A surface that mixes charged and oily groups poses an awkward problem for a binder. Nonpolar side chains gain from being buried, while charged ones pay for leaving water unless they find a partner. The target here, bacterial shikimate kinase, has such a site, with arginines and glutamates lying among leucines, prolines and glycines.

The target sequence is MRKPLLLVLVGLPGSGKTTVGRQLARRLAIPFVDSDHAIENRLGCSVREYFEREGEARFRDIESEVLDDLSQHHTGVLSTGGGSVLRPENRQRLRERGRVFYLRSSPEEVFRRLRYDQNRPLLQVADPMARLRDLFESRDPVYREAAHYVIETNRPSVSTLVNMIMRQLEQMGELPSSHKTQATQSMNARP

The starting design, a helical minibinder of 63 residues, is MLSIEEELYRRLERIYERNAGKSKQAAVDDAWRYFGRVADLYGEDFFEALSIFFRLLNEFLRR

Structure prediction before any mutation:
């Protein structure tokens, strides 16, 4: 039997996964889960505290266990931590069990947002654009491998991103049965 | 229950100490390797964390 719909969002930190994910879940009337919150619930402490205390390898083991559980049992929208797809087994499970959307933001877009959030002299230390570019280049292939669909985020509103995802789901017949959508302005065509 | 600033300050202080006697660039590189490993853990706080990280790094470089 086919499992209920699981929609997974992946991408760099700051790509809007959680915000877009919450609104998508609301629009589709399905639950939302953030994997980092689920990990914290299991750990009894913040993910940052655990990572610092126990190290990356131990954190990634717990992360993998939680993702395995969520991808098997959660129906709805799942937003993931930016490093959660670094392990191939996590990528395989998410792809097999759900529909994965990569919210792709460019390093230039991330840097632009950083500048606009500034009263501070961020550009005096190191080359932050080069560092952001390095992070992007290391992660982009992995996110692409994990994803069924890539959504370019180059400054659309959260609502626009949600509409893009919903349109993709409609085209593939993936929308939940409780949600009814009709192309309203193509009325010359009969359904 | 440390704030983002307290966490980053403590880590940067250790990185700076570990690189005593080396170039300041070695400490900067080490700090960025650390931040690259933990960046994903900040989630929606990422831009706040990055801003704080840069400010603290500047402060450590002026010591």
């Amino acid at each position: 039997m086919r499992k209920p719909l699981l929609l997974v969002l992946v991408g760099l930190p700051g790509s809007g996964k959680t915000t877009v994910g919450r609104q998508l879940a609301r629009r589709l009337a399905i639950p939302f889960v953030d994997s980092d919150h689920a990990i914290e619930n299991r750990l009894g402490c913040s993910v940052r505290e655990y990572f610092e205390r126990e190290g990356e390898a131990r954190f990634r083991d717990i992360e993998s266990e939680v993702l395995d559980d969520l991808s098997q049992h959660h129906t709805g929208v799942l937003s993931t931590g930016g490093g959660s797809v670094l392990r191939p087994e996590n990528r395989q499970r998410l792809r097999e069990r759900g529909r994965v959307f990569y919210l792709r933001s460019s390093p230039e877009e991330v840097f632009r947002r950083l500048r606009y959030d500034q009263n501070r002299p961020l550009l005096q230390v190191a080359d932050p654009m080069a560092r952001l570019r390095d992070l992007f280049e290391s992660r982009d292939p992995v996110y692409r491998e994990a994803a069924h669909y890539v959504i370019e985020t180059n400054r659309p509103s959260v609502s626009t991103l949600v509409n893009m995802i919903m349109r993709q789901l409609e085209q593939m017949g993936e929308l939940p049965s409780s949600h009814k959508t009709q192309a309203t302005q193509s009325m010359n065509a009969r359904p | 229950m440390l704030s983002i600033e307290e966490e980053l300050y403590r880590r940067l202080e250790r990185i700076y100490e570990r690189n005593a006697g080396k170039s300041k660039q070695a400490a900067v590189d080490d700090a960025w390797r650390y931040f690259g490993r933990v960046a994903d853990l900040y989630g929606e706080d990422f831009f706040e964390a990055l801003s704080i990280f840069f400010r603290l790094l500047n402060e450590f470089l002026r010591r």

Every structure and every change in binding described here comes from computation, not experiment. Each mutant is built on the best design so far, called the current lead, and is compared with it. Edits always refer to the binder.

The first mutant, R37F with R55E, ranks worse than the starting design. In the binder's second helix, Arg37 forms a salt bridge with target Glu56, whereas phenylalanine merely rests against that acid. Position 55 has no steady contact as either residue. The lost charge pair may matter, but the two edits cannot be separated.

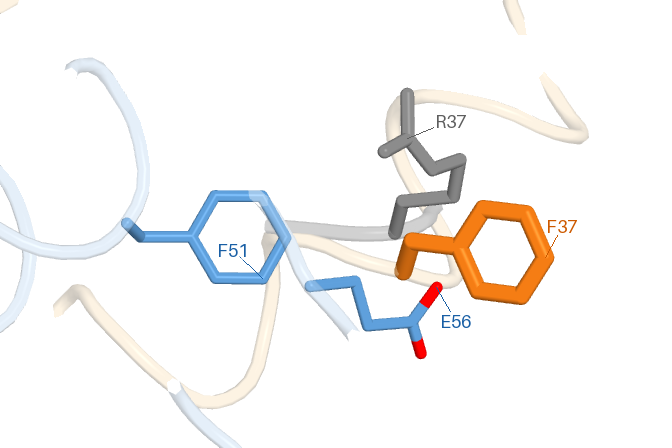
R37F near target Phe51 and Glu56, with the old side chain gray, the new one orange and target residues blue. Dashes in these pictures mark polar contacts in a single prediction; the text counts only contacts that most of the models share.

For L41Y with Y42L, the predicted effect is negative. Binder Leu41 sits against target Arg48, Phe51 and Phe59; tyrosine keeps the rings but trades Arg48 for Val47. Leucine at 42 hardly reaches Arg48, where Tyr42 packed. Binder Asp40 also loses its hydrogen bond to the backbone of target Gly83, so the reshaped pair probably disturbs its neighbours.

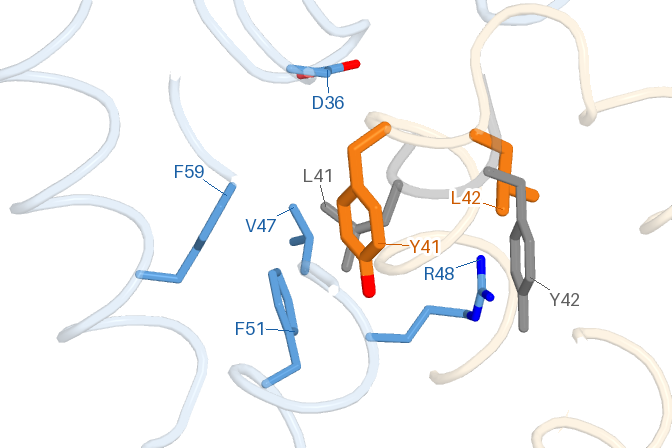
L41Y and Y42L among target Val47, Arg48, Phe51 and Phe59.

Combining Y42K and E44V gives a mutant that ranks far worse. Binder Tyr42 lay against target Arg48, and Glu44, in the following loop, paired with target Arg22. Adding a positive charge and removing a negative one near arginines is plausibly unfavorable, but the mutant's placement is too uncertain to read new contacts.

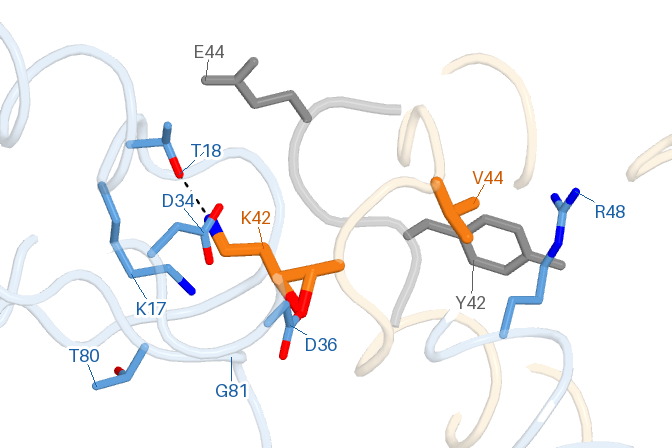
Y42K and E44V, with target Thr18, Asp36 and Arg48.

R37A with F47L leaves the ranking about the same. Alanine gives up the salt bridge to target Glu56. In the binder's third helix, Leu47 keeps target Arg113 and Leu114 but lets go of Gly14 and Val110. Neither the bridge nor the ring seems essential, and the starting design stays in the lead.

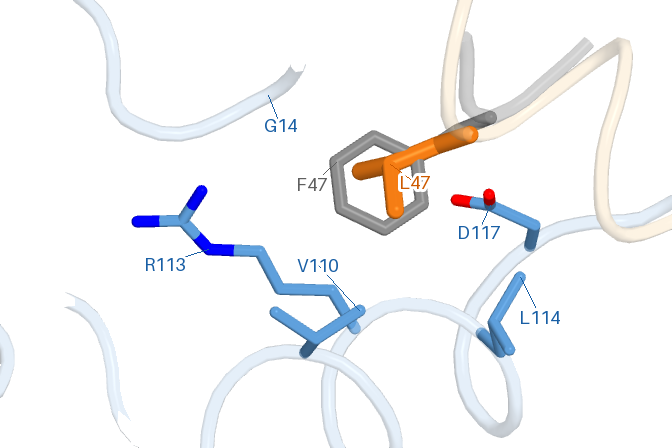
F47L beside target Gly14, Val110, Arg113 and Leu114.

The mutant carrying Q25W and E44T ranks worse. Position 25 only grazes the target before and after. Threonine at 44 loses the salt bridge to target Arg22 and most of the contact with Thr18. A short, neutral side chain cannot replace that carboxylate, which is the likelier cause.

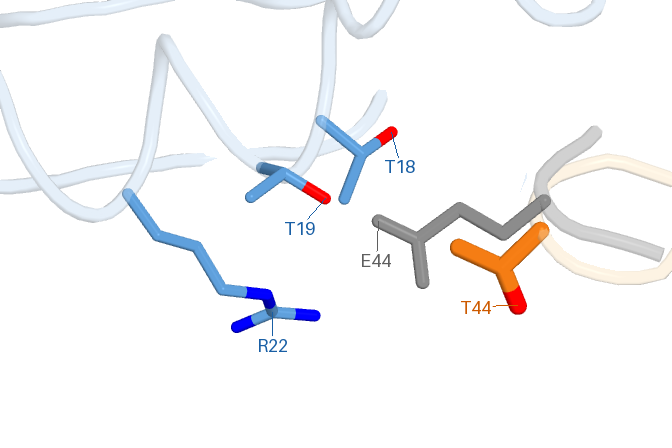
E44T near target Thr18, Thr19 and Arg22.

With F47D and F54V, the predicted effect is positive. Binder Asp47 exchanges the ring's broad packing for a salt bridge with target Arg113. Val54 keeps target Pro128 while releasing Leu114 and Leu122. Elsewhere, binder Val28, Trp32 and Phe46 gain contacts with target Val125, Pro128 and Gly14, respectively, suggesting that less bulk lets the helices settle. This mutant becomes the current lead.

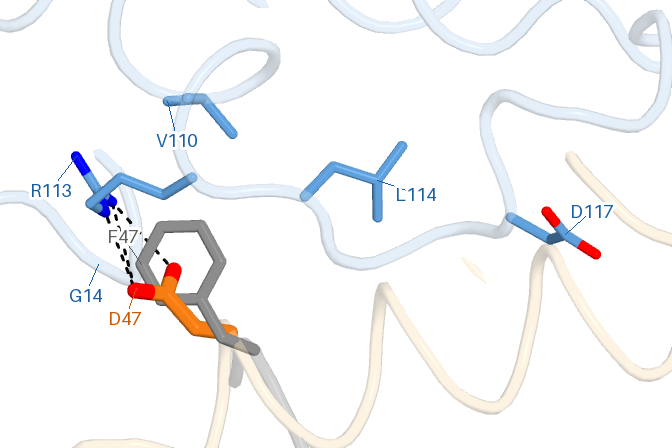
F47D beside target Val110, Arg113 and Leu114.

R37T together with D40H ranks worse. Thr37 leaves target Glu56 for Phe51. Binder Asp40 had salt bridges to target Arg60 and Arg139 and a hydrogen bond to the Gly83 backbone; histidine packs there, but hydrogen-bonds only to Arg60. Since alanine was tolerated at 37, the missing acid is the stronger suspect.

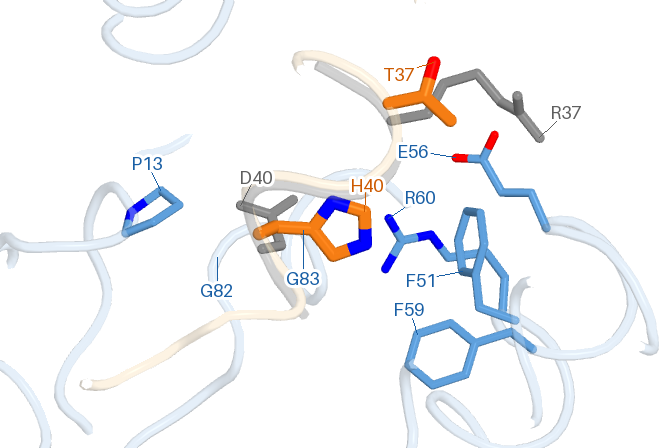
D40H and R37T among target Phe51, Glu56, Arg60 and Gly83.

Next, Q25H with A39M ranks better. In the second helix, His25 rests on target Val125, which glutamine only brushed. Ala39 scarcely reached target Pro13, whereas methionine packs against both Pro13 and Leu135. A longer, flexible, nonpolar side chain seems well suited to this gap. Both edits are carried forward.

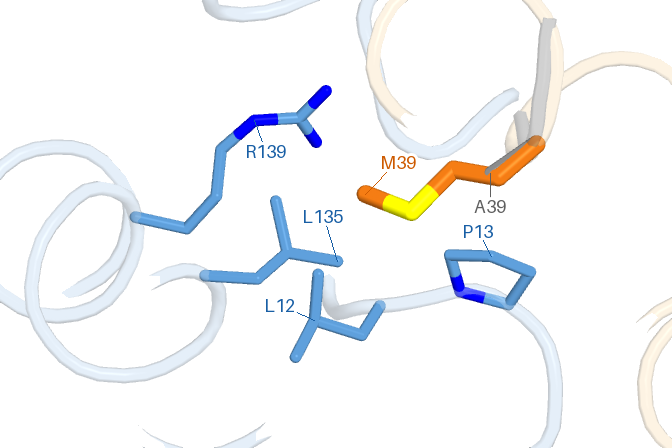
A39M near target Pro13 and Leu135.

The predicted effect of D29I with F46M is strongly negative. Isoleucine abandons the salt bridge between binder Asp29 and target Arg131 and finds no steady partner. Met46 holds target Pro13 but exchanges Gly14 for Phe111, and binder Glu44 loses its bridge to target Arg22. The broken charge pairs probably outweigh the new packing.

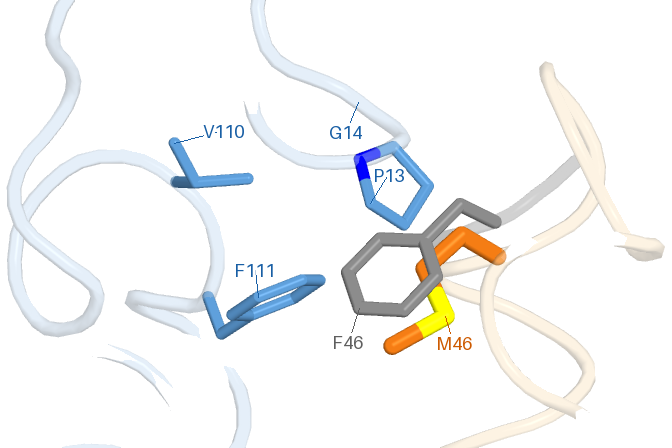
F46M beside target Pro13, Gly14 and Phe111.

H25Q with N58M has essentially no predicted effect and is not kept. Restoring glutamine loosens the contact with target Val125, while position 58, late in the third helix, moves from target Leu122 to Tyr116 and Leu123. This hints that Met39 supplied the earlier gain, although a loss at 25 and a gain at 58 could be cancelling.

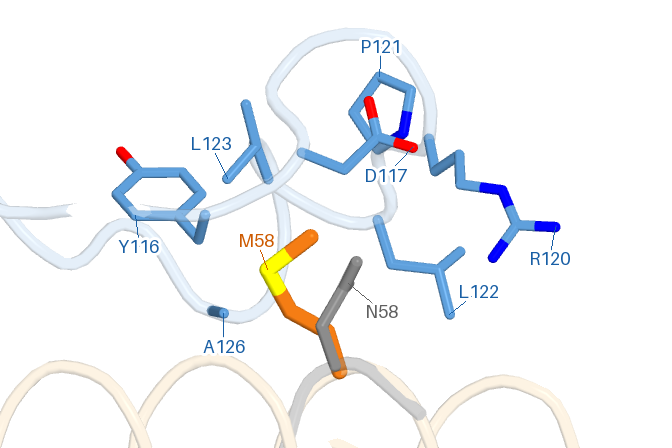
N58M near target Tyr116, Leu122 and Leu123.

Pairing F46V with N58Q ranks worse. Binder Gln58 keeps target Leu122 and adds a hydrogen bond to the Asp117 backbone. Val46 retains target Pro13 but, like methionine, misses Gly14. A flat ring may cover this proline and glycine better than either aliphatic side chain.

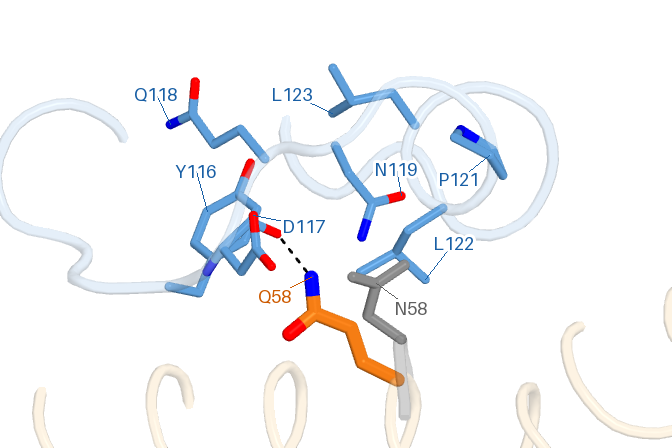
N58Q near target Tyr116, Asp117 and Leu122.

S23P with S51E ranks level with the current lead, which stays unchanged. Loop position 23 makes no steady contact either way. Binder Ser51 just brushed target Leu114, and Glu51 lies against target Arg115 without a salt bridge. Nearby opposite charges do not guarantee a gain.

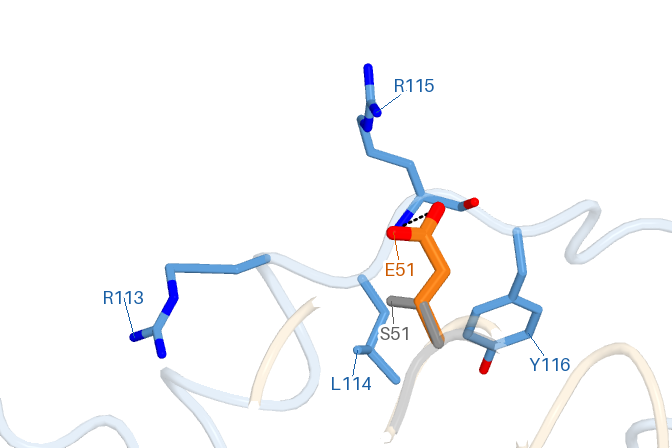
S51E near target Leu114 and Arg115.

For V28A with G36L, the predicted effect is positive. Binder Ala28 still touches target Val125. Leu36 packs on target Leu135, where glycine had no side chain to offer, and leucine also generally favors a helix. Binder Arg37, Val54 and Leu57 gain contacts with target Phe51, Leu122 and Ala126, respectively. Trimming one spot and filling another may improve the fit, and the pair joins the current lead.

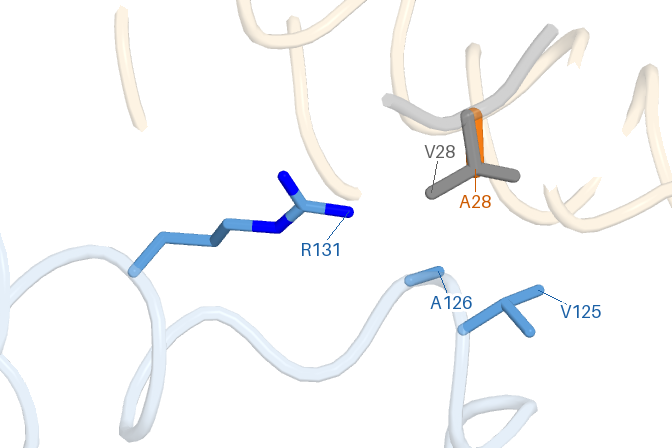
V28A beside target Val125, Ala126 and Arg131.

A28E with D40N ranks far worse. Binder Glu28 only skims the region around target Val125, and His25 loses its contact there. Asn40 still packs near target Gly82 and Gly83, but lacks both the Arg139 salt bridge and the backbone hydrogen bond. Asparagine nearly matches aspartate in shape, which points to charge, though Glu28 may share the blame.

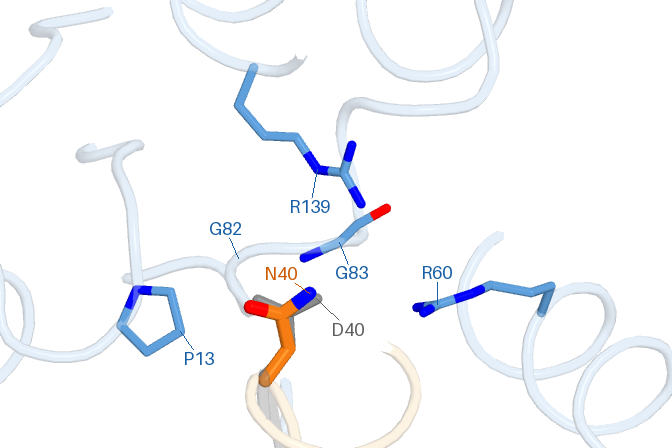
D40N among target Pro13, Gly82, Gly83 and Arg139.

The predicted effect of D40Y with Y42W is negative. Binder Trp42 packs on target Arg48 much as tyrosine did. Tyr40 hydrogen-bonds to target Arg139 but loses the Gly83 backbone bond. A neutral hydrogen bond seems a poor substitute for the salt bridge, though the added bulk could also cost something.

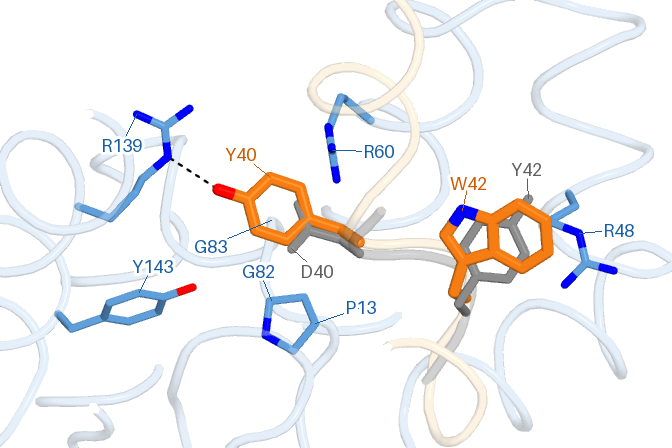
D40Y and Y42W with target Arg48, Gly83 and Arg139.

D40N, now with L57V, ranks far worse. Binder Asn40 again forfeits the polar links to target Gly83 and Arg139, and the shorter Val57 hardly reaches target Ala126. The same large drop with a different partner strengthens the case for aspartate without isolating it.

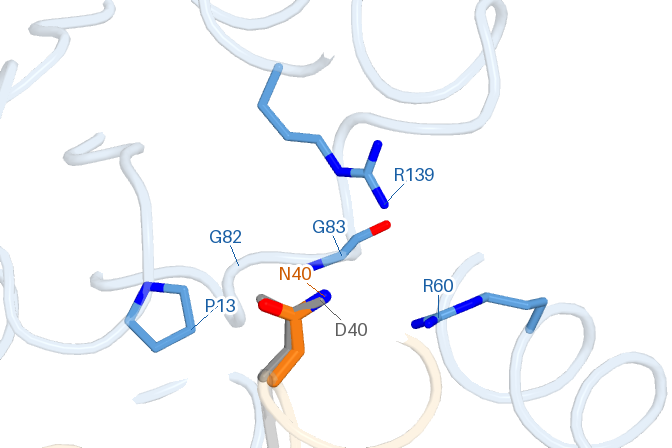
D40N beside target Gly82, Gly83 and Arg139.

W32F with V54F has a strongly negative predicted effect. Binder Phe32 keeps target Pro128 and Arg131 and adds Leu122 and Ala126, while Phe54 adds target Leu114 and Asn119. Yet binder His25 and Ala28 both lose target Val125. The restored ring at 54 may push this region out of position; touching more residues need not mean fitting better.

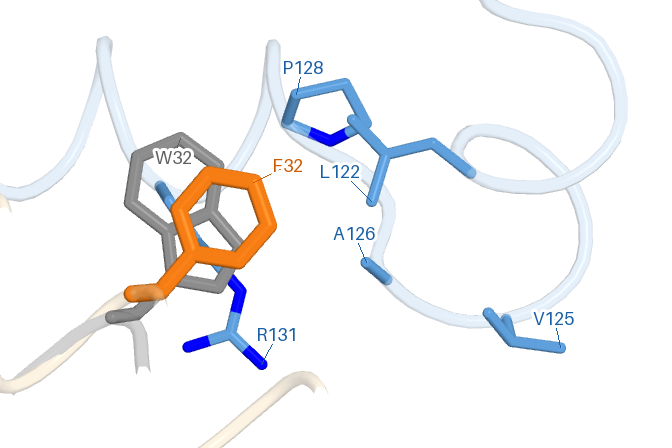
W32F among target Leu122, Ala126, Pro128 and Arg131.

D40Q with N58V ranks worse. Binder Gln40 stays against the target's glycines without bonding to Gly83 or Arg139. Val58 keeps target Leu122 but cannot make asparagine's hydrogen bond to the Leu123 backbone, and binder Arg62 loses its hold on the same loop. Lost polar contacts at either site could explain the result.

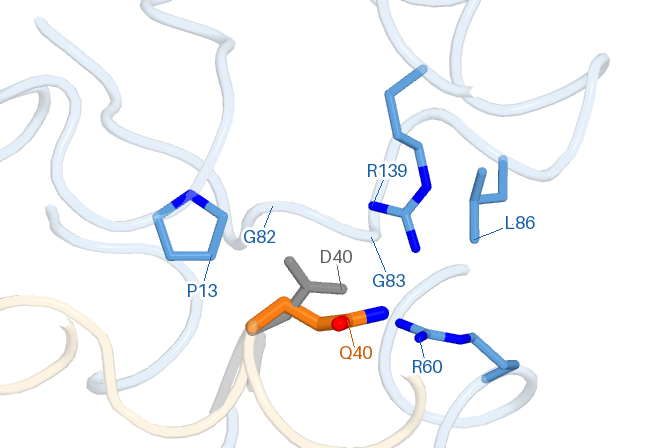
D40Q near target Gly82, Gly83 and Arg139.

The best design overall carries Q25H, V28A, G36L, A39M, F47D and F54V. It ranks far better than the start, and its interface is predicted with confidence.

Its sequence is MLSIEEELYRRLERIYERNAGKSKHAAADDAWRYFLRVMDLYGEDFDEALSIFVRLLNEFLRR

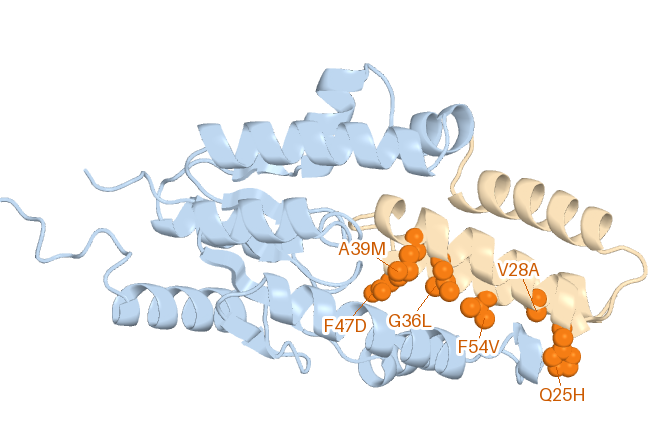
The final complex, with the target pale blue, the binder pale orange and side chains that differ from the start as orange spheres.

The predictions favor a binder that meets this target's arginines with acids. The evidence is strongest for binder Asp40, facing target Arg139 and the Gly83 backbone: every mutant that replaces it ranks worse, though each carries a second edit. Binder Asp29, Glu44 and Asp47 pair with target Arg131, Arg22 and Arg113. Binder Glu7 and Arg11 also bridge to target Arg48 and Glu52, but remain untested.

Between the charges, the predictions favor nonpolar side chains sized to the space. Binder Leu36 and Met39 cover target Leu135, Leu41 meets target Phe51 and Phe59, Tyr42 lies on target Arg48, and Phe46 covers target Pro13 and Gly14. Around the target's stretch from Leu122 to Pro128, the preferred arrangement is small Ala28 and Val54 alongside Trp32 and Leu57 on the binder. The changes to avoid, by the same predictions, are neutralizing the acids at 29, 40 and 44, removing the ring at 46, putting a charge at 28 and crowding position 54.